# Refining a helical minibinder against a DUF177 protein

The starting design is a 64-residue minibinder with two helices, set against a DUF177 domain-containing protein from a Tissierellia bacterium.

Target sequence: MKKLISALQFQNSVEFDENYLLDLGGEGEDKAHIWGRLSREGQEYVLDYEGDALLSSTCDRCLEACQCSIHVDYCEQLDEETMEMGLEEIARQEFILQRPLQILCSQDCKGLCIHCGANLNKGACNCEAPVDPRLEKLLTLIKD

Starting binder: SRRERIAYLRRELDRIRAGIYYAQRQFRIYRRRGRKAEARYYREARRALVAYFRAIYRIFLALR

Backbone model:
Amino acid sequence: MKKLISALQFQNSVEFDENYLLDLGGEGEDKAHIWGRLSREGQEYVLDYEGDALLSSTCDRCLEACQCSIHVDYCEQLDEETMEMGLEEIARQEFILQRPLQILCSQDCKGLCIHCGANLNKGACNCEAPVDPRLEKLLTLIKD
Amino acid sequence: SRRERIAYLRRELDRIRAGIYYAQRQFRIYRRRGRKAEARYYREARRALVAYFRAIYRIFLALR
């Protein structure tokens, strides 16, 4: 941030293109890329950037390791507190804000078999718990 | 039920996130037009919605 503010002594805006390793709440640090500009408008600073991050996590349905891309589009007039945070921390917080609330390896994830725990995306399982005939009759009497 | 409360919070978080993005878009538009009062309004709206999102998100994490 300080290098960008120093550049604004000679021009009204400064462009940046930065790569970070960020803790985005997954398993370790994740690669993130942001690009944009910092502008000075009188006494006010405006930060504009876009960014992409690739979050390493686990699928919420099948528990396999997977990656999730996050895109951010940020624009805010900064205050002193936010400027003191610096560009890396501003980016980290925005990527966390845009983190998906549910992470799936694919939109069509089939999840795990409730009987054996097999990953149904890798093929159908052949497990099927035999139903006790006495329980089967009981189950037909319970409609909900 | 817990499952219904989690689903409700997820929908609220998505709605708040959409509001954050809307306020950010409006800030860009009014700033470009030189409409300082409106730009300031949407700057403050974005900040308030982010704070609200973070509060709801803590509840969501506690219940999931």
């Amino acid at each position: 941030m300080k290098k960008l503010i120093s550049a604004l002594q000679f021009q009204n805006s400064v462009e940046f293109d930065e790569n970070y390793l960020l803790d985005l709440g997954g398993e370790g640090e994740d690669k993130a890329h942001i690009w944009g500009r910092l502008s000075r408008e009188g006494q006010e600073y405006v930060l504009d950037y876009e960014g992409d991050a690739l979050l390493s996590s686990t699928c919420d349905r099948c528990l396999e390791a997977c990656q999730c891309s996050i895109h951010v589009d940020y624009c805010e007039q900064l205050d002193e507190e936010t400027m003191e945070m610096g560009l890396e921390e501003i980016a980290r917080q925005e990527f966390i804000l845009q983190r998906p609330l549910q992470i799936l390896c694919s939109q069509d994830c089939k999840g795990l078999c409730i009987h054996c725990g097999a990953n149904l995306n890798k093929g159908a399982c052949n497990c099927e718990a035999p139903v006790d005939p006495r329980l089967e009759k009981l189950l037909t009497l319970i409609k909900d | 039920s817990r499952r219904e409360r989690i689903a409700y919070l997820r929908r609220e978080l998505d709605r708040i996130r959409a509001g954050i993005y809307y306020a950010q878009r409006q800030f860009r538009i009014y700033r470009r037009r030189g409409r300082k009062a409106e730009a300031r309004y949407y700057r403050e709206a974005r900040r308030a919605l982010v704070a609200y999102f973070r509060a709801i998100y803590r509840i969501f994490l506690a219940l999931r």

Both helices touch the target. The binder's Gln24, Phe27, Arg28, Arg31, Arg43, Arg46 and Arg47 face an acidic region of strands and an adjoining loop, including target Glu41, Asp48 and the stretch from Asp73 to Asp79. Further along, the binder's Arg10, Leu13, Arg17, Phe53, Tyr57 and Phe60 meet a helix and loop carrying target Leu97 and Leu101.

All structures and binding effects here are model predictions rather than experimental findings. Each mutant is built from and compared with the best design so far, called the reference.

## 1. Arg47 to Gln

Arg47 to Gln, compared with the reference, is predicted to reduce affinity sharply. In the binder's second helix, Arg47 forms a salt bridge with target Asp79. Glutamine is polar but shorter and uncharged, and the mutant has no reliable bound pose, which suggests that the charge pair helps seat this helix.

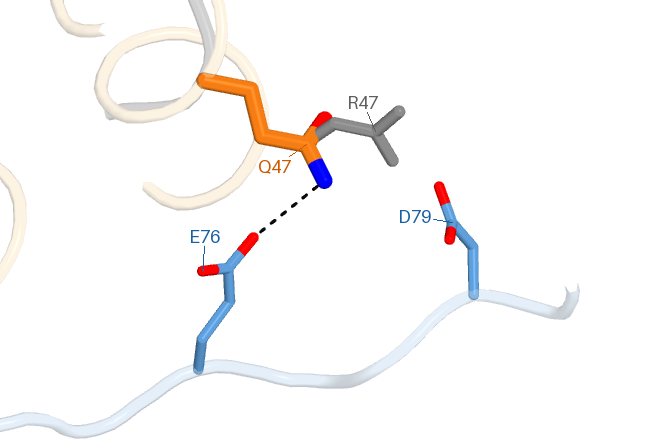
Binder Arg47 to Gln near target Glu76 and Asp79, with the old side chain gray, the new one orange and target residues blue. Throughout, dashed lines are the polar contacts of just the one model drawn; the text counts only contacts that most of the models share.

## 2. Asp14 to Asn

Against the reference, the Asp14 to Asn mutant ties on predicted affinity. Either side chain only grazes target Leu101 from the first helix, so the charge here seems to matter little. The reference keeps Asp14.

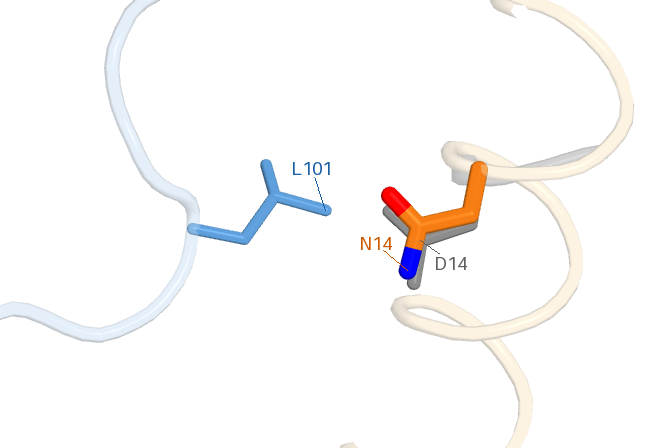
Binder Asp14 to Asn beside target Leu101.

## 3. Arg28 to Glu and Arg43 to Glu

The mutant combining Arg28 to Glu with Arg43 to Glu is dropped, with far weaker predicted binding. Arg28, in the first helix, pairs with target Asp48 and Asp73 and rests against Cys75. Arg43, in the second, lies against target Gln77 and hydrogen-bonds to its backbone. No convincing pose remains. Glutamates plausibly repel this acidic surface, though the two effects cannot be separated.

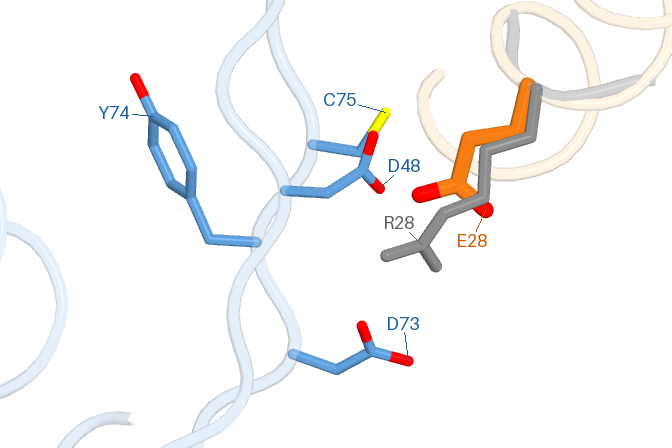
Binder Arg28 to Glu, laid onto the earlier design's pose, with target Asp48, Asp73, Tyr74 and Cys75.

## 4. Arg47 to Phe

In the model, Arg47 to Phe appears to compromise binding severely. A phenyl ring cannot form the salt bridge to target Asp79, and the complex again lacks a dependable pose. Nonpolar bulk seems no better than glutamine at replacing the charge.

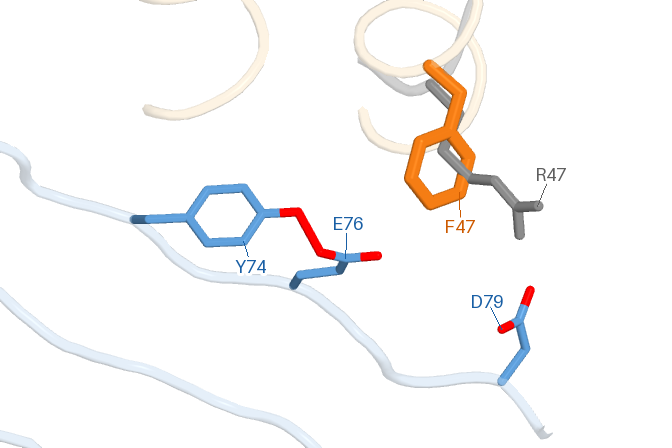
Binder Arg47 to Phe with target Tyr74, Glu76 and Asp79.

## 5. Gln24 to Asn and Arg54 to Tyr

For Gln24 to Asn together with Arg54 to Tyr, the predicted call is much weaker binding. In the first helix, Gln24 hydrogen-bonds to the backbone of target Asp73 and Cys75. The shorter asparagine keeps the Cys75 bond and contact with Tyr74, but loses the Asp73 bond and the packing against Cys75.

In the second helix, position 54 trades a hydrogen bond to target Gln93 for contact with Leu97. Binder Arg46 also exchanges its salt bridge to target Glu76 for a hydrogen bond to Tyr74. Lost polar contacts may explain the decline, but either substitution could be responsible.

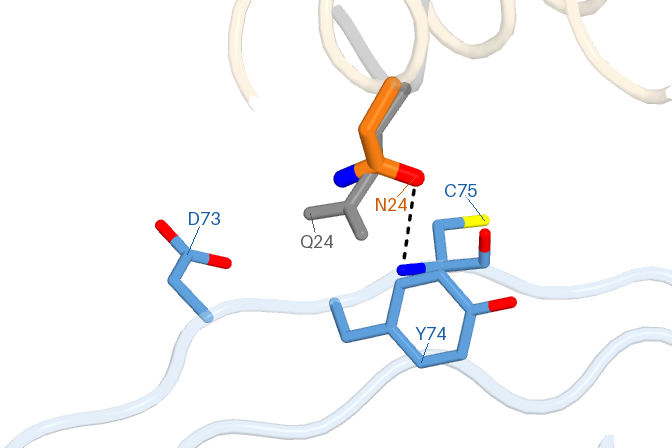
Binder Gln24 to Asn with target Asp73, Tyr74 and Cys75.

## 6. Arg28 to Met

If Arg28 were changed to Met, binding would probably be badly compromised. Methionine is long and flexible but cannot pair with target Asp48 and Asp73, and no trustworthy pose emerges. Since this substitution acts alone and adds no negative charge, simply losing the arginine appears enough to unsettle the interface.

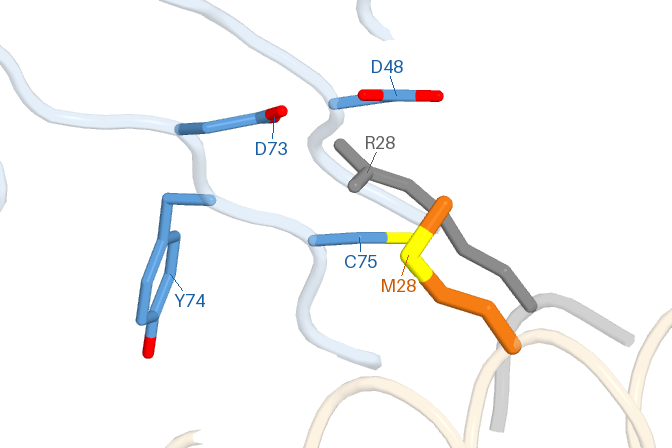
Binder Arg28 to Met with target Asp48, Asp73, Tyr74 and Cys75.

## 7. Phe53 to Asn

Phe53 to Asn is predicted to reduce affinity relative to the reference. Both side chains touch target Leu97 from the second helix, but a small polar amide probably covers a leucine less well than an aromatic ring does. Binder Phe60 also loses contact with target Leu101. Phe53 stays.

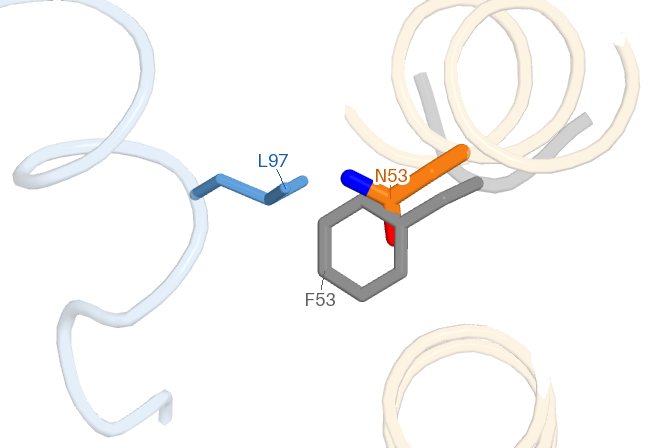
Binder Phe53 to Asn against target Leu97.

## 8. Arg10 to Met

The Arg10 to Met mutant wins on predicted affinity and becomes the reference. This first-helix position lies against target Leu101 both before and after, so the contacts alone do not explain the gain. Plausibly, methionine suits a leucine neighbor better than an arginine that has no salt bridge to the target.

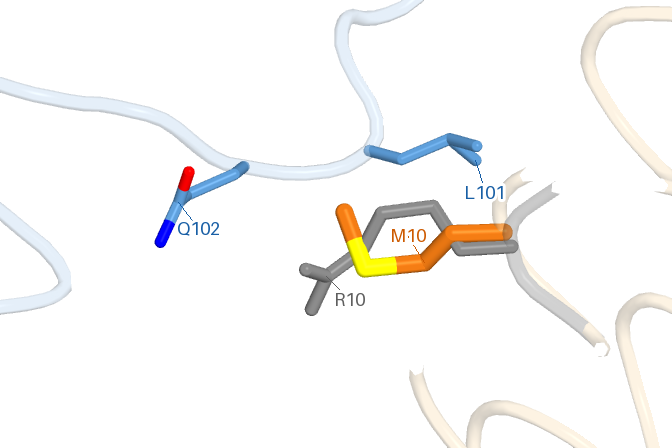
Binder Arg10 to Met with target Leu101 and Gln102.

## 9. Tyr57 to Phe

The Tyr57 to Phe mutant is set aside, as it is expected to bind less well. The ring, on the second helix, still meets target Leu101, and binder Phe27 even gains contact with target Glu76. These contacts leave it unclear why removing the hydroxyl is costly.

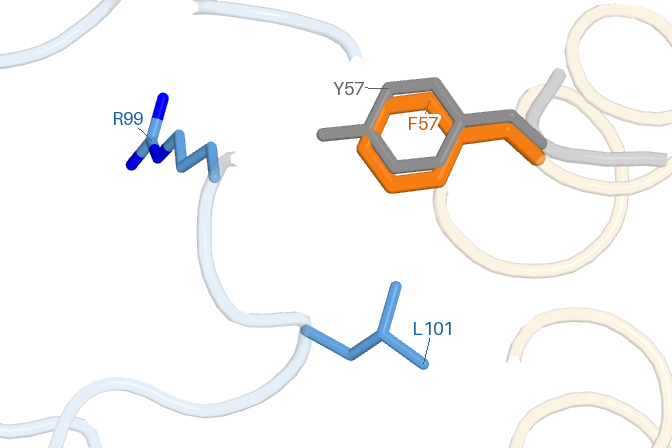
Binder Tyr57 to Phe with target Arg99 and Leu101.

## 10. Arg46 to Asn and Phe60 to Arg

By the calculation, Arg46 to Asn with Phe60 to Arg appears to weaken binding greatly. Both lie in the second helix, where Arg46 touches target Tyr74 and forms salt bridges with Glu76 and Glu94, while Phe60 covers target Leu101. The mutant has no reliable pose. It removes a charge beside acids and adds one beside a leucine, and either change could do the damage.

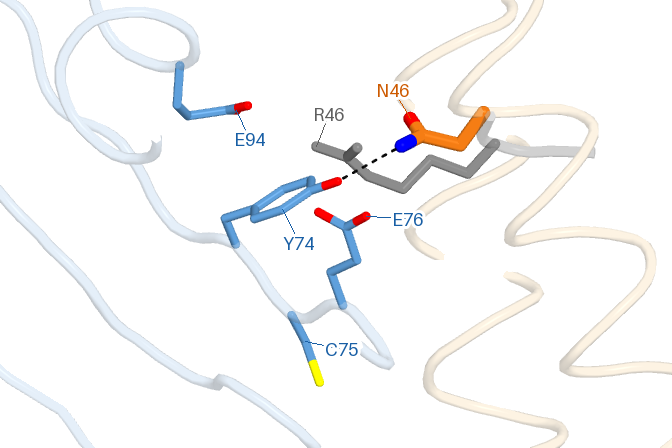
Binder Arg46 to Asn with target Tyr74, Cys75, Glu76 and Glu94.

## 11. Arg46 to Lys and Phe53 to Tyr

For Arg46 to Lys with Phe53 to Tyr, the prediction is stronger binding, and both enter the reference. Lys46 keeps the salt bridge to target Glu76, gives up Tyr74 and Glu94, and hydrogen-bonds to the backbone of Cys75. Tyr53 still lies against target Leu97 and adds a hydrogen bond to its backbone. Binder Arg17 shifts its packing from target Gln98 to Leu97.

Each substitution preserves a charge or ring while gaining a backbone bond. That may explain the improvement, although neither can be credited alone.

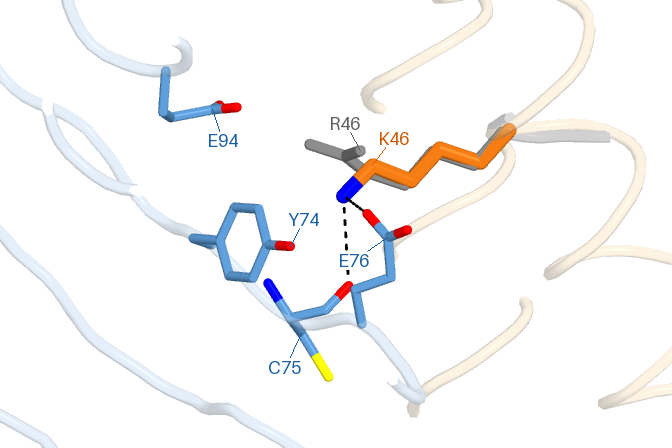
Binder Arg46 to Lys with target Tyr74, Cys75, Glu76 and Glu94.

## 12. Arg17 to Phe

Were Arg17 changed to Phe, binding would probably suffer. From the first helix, arginine hydrogen-bonds to the backbone of target Leu97 and Arg99, whereas phenylalanine merely rests against Gln98. Binder Ile20 and Val50 also lose contact with target Leu97, and Tyr53 loses its backbone bond there. Arg17 seems to hold this patch together, and it stays.

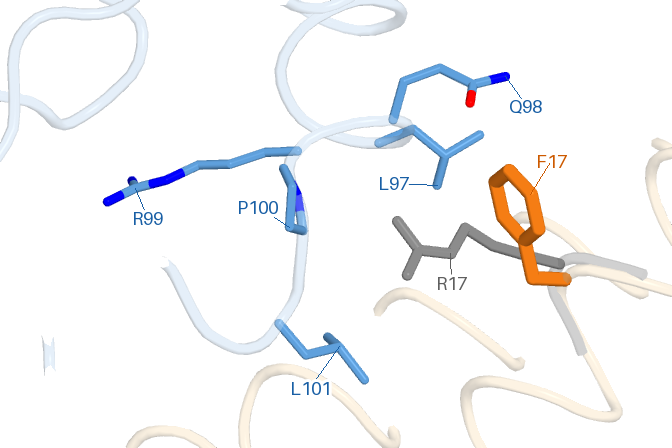
Binder Arg17 to Phe with target Leu97, Gln98, Arg99, Pro100 and Leu101.

## 13. Arg47 to Tyr

Arg47 to Tyr, compared with the reference, is predicted to lower affinity and is not kept. A bound pose survives, but tyrosine only brushes target Asp79 where arginine forms a salt bridge. The penalty is milder than with glutamine or phenylalanine, though the reference has since changed. All three results point to a need for positive charge.

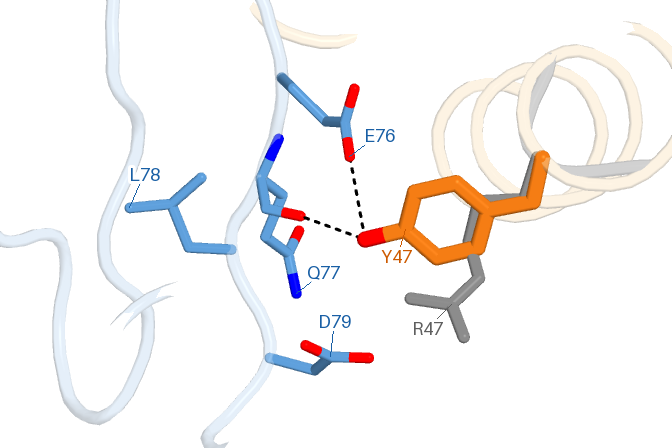
Binder Arg47 to Tyr with target Glu76, Gln77, Leu78 and Asp79.

## 14. Arg3 to Tyr

The Arg3 to Tyr mutant is level with the reference on predicted affinity. At the start of the first helix, arginine scarcely reaches target Lys143 and Asp144, and tyrosine makes no lasting contact. There seems little to lose here, and the reference is unchanged.

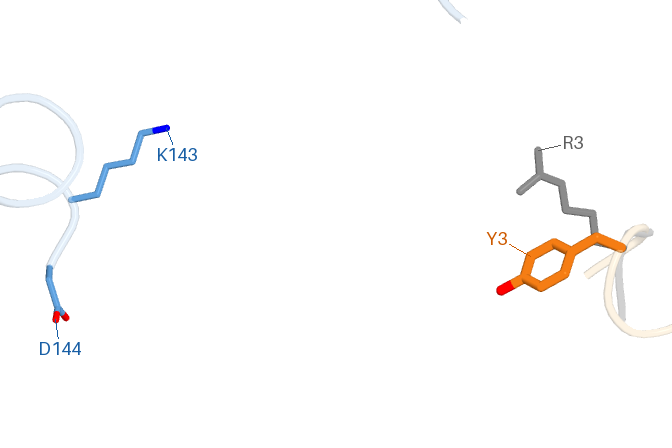
Binder Arg3 to Tyr near target Lys143 and Asp144.

## 15. Arg2 to Glu

The Arg2 to Glu mutant brings no computed gain or loss and is not carried forward. A glancing contact with target Asp144 disappears. Even charge reversal is tolerated, probably because this tip of the binder lies outside the main interface.

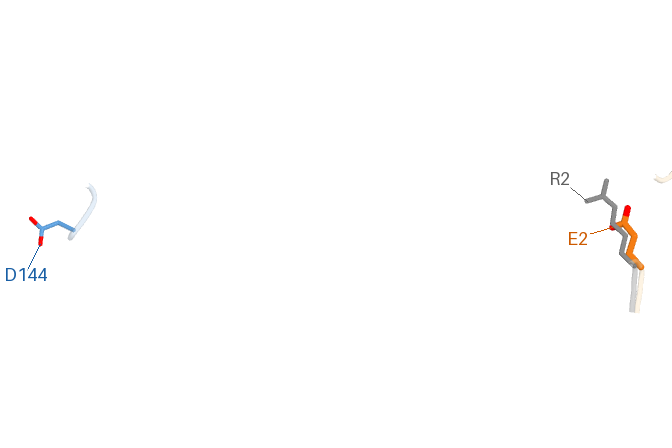
Binder Arg2 to Glu near target Asp144.

## 16. Arg43 to His and Val50 to Phe

In the model, Arg43 to His with Val50 to Phe appears to impair binding heavily, and both are discarded. Arg43 bonds to the backbone of target Gln77, and Val50, further along the second helix, fits against target Leu97. No credible pose is found. Histidine may be too short or phenylalanine too bulky, but the pair cannot tell us which.

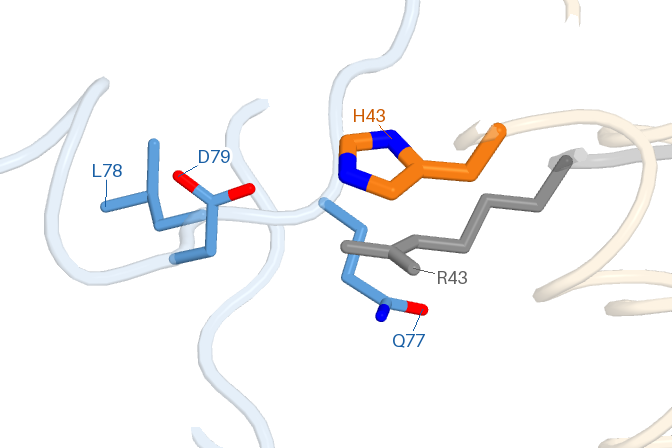
Binder Arg43 to His with target Gln77, Leu78 and Asp79.

## The final design

The best design overall is mutant 11, which carries Arg10 to Met, Arg46 to Lys and Phe53 to Tyr. It is predicted to bind far better than the starting design, with a confidently modelled interface.

Final binder: SRRERIAYLMRELDRIRAGIYYAQRQFRIYRRRGRKAEARYYREAKRALVAYYRAIYRIFLALR

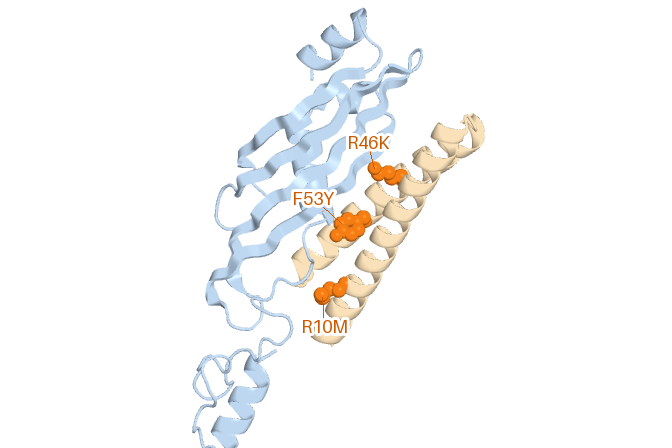
The whole final complex, with the target pale blue, the binder pale orange and the side chains that differ from the start as orange spheres.

## What this target wants from a binder

Over the acidic region, the predictions favor long, positively charged side chains. The clearest cases are binder Arg28, facing target Asp48 and Asp73, and binder Arg47, facing Asp79. Binder Arg31 also pairs with target acids but is never varied. The binder's Gln24, Arg43 and Lys46 hydrogen-bond to the target backbone, though the evidence for them comes only from paired substitutions.

Around target Leu97 and Leu101, the predictions favor nonpolar packing supported by backbone hydrogen bonds. In the binder, that means methionine at 10, arginine at 17, an aromatic ring at 53 (tyrosine in the best design) and tyrosine rather than phenylalanine at 57. Its Leu13, Ile20, Val50 and Phe60 complete the patch.

The changes to avoid, by these predictions, are removing the charge at binder position 28 or 47, replacing Arg17 with a ring that cannot hydrogen-bond, and putting a small polar residue at 53. Binder positions 2, 3 and 14 tolerate the substitutions tried but gain nothing from them.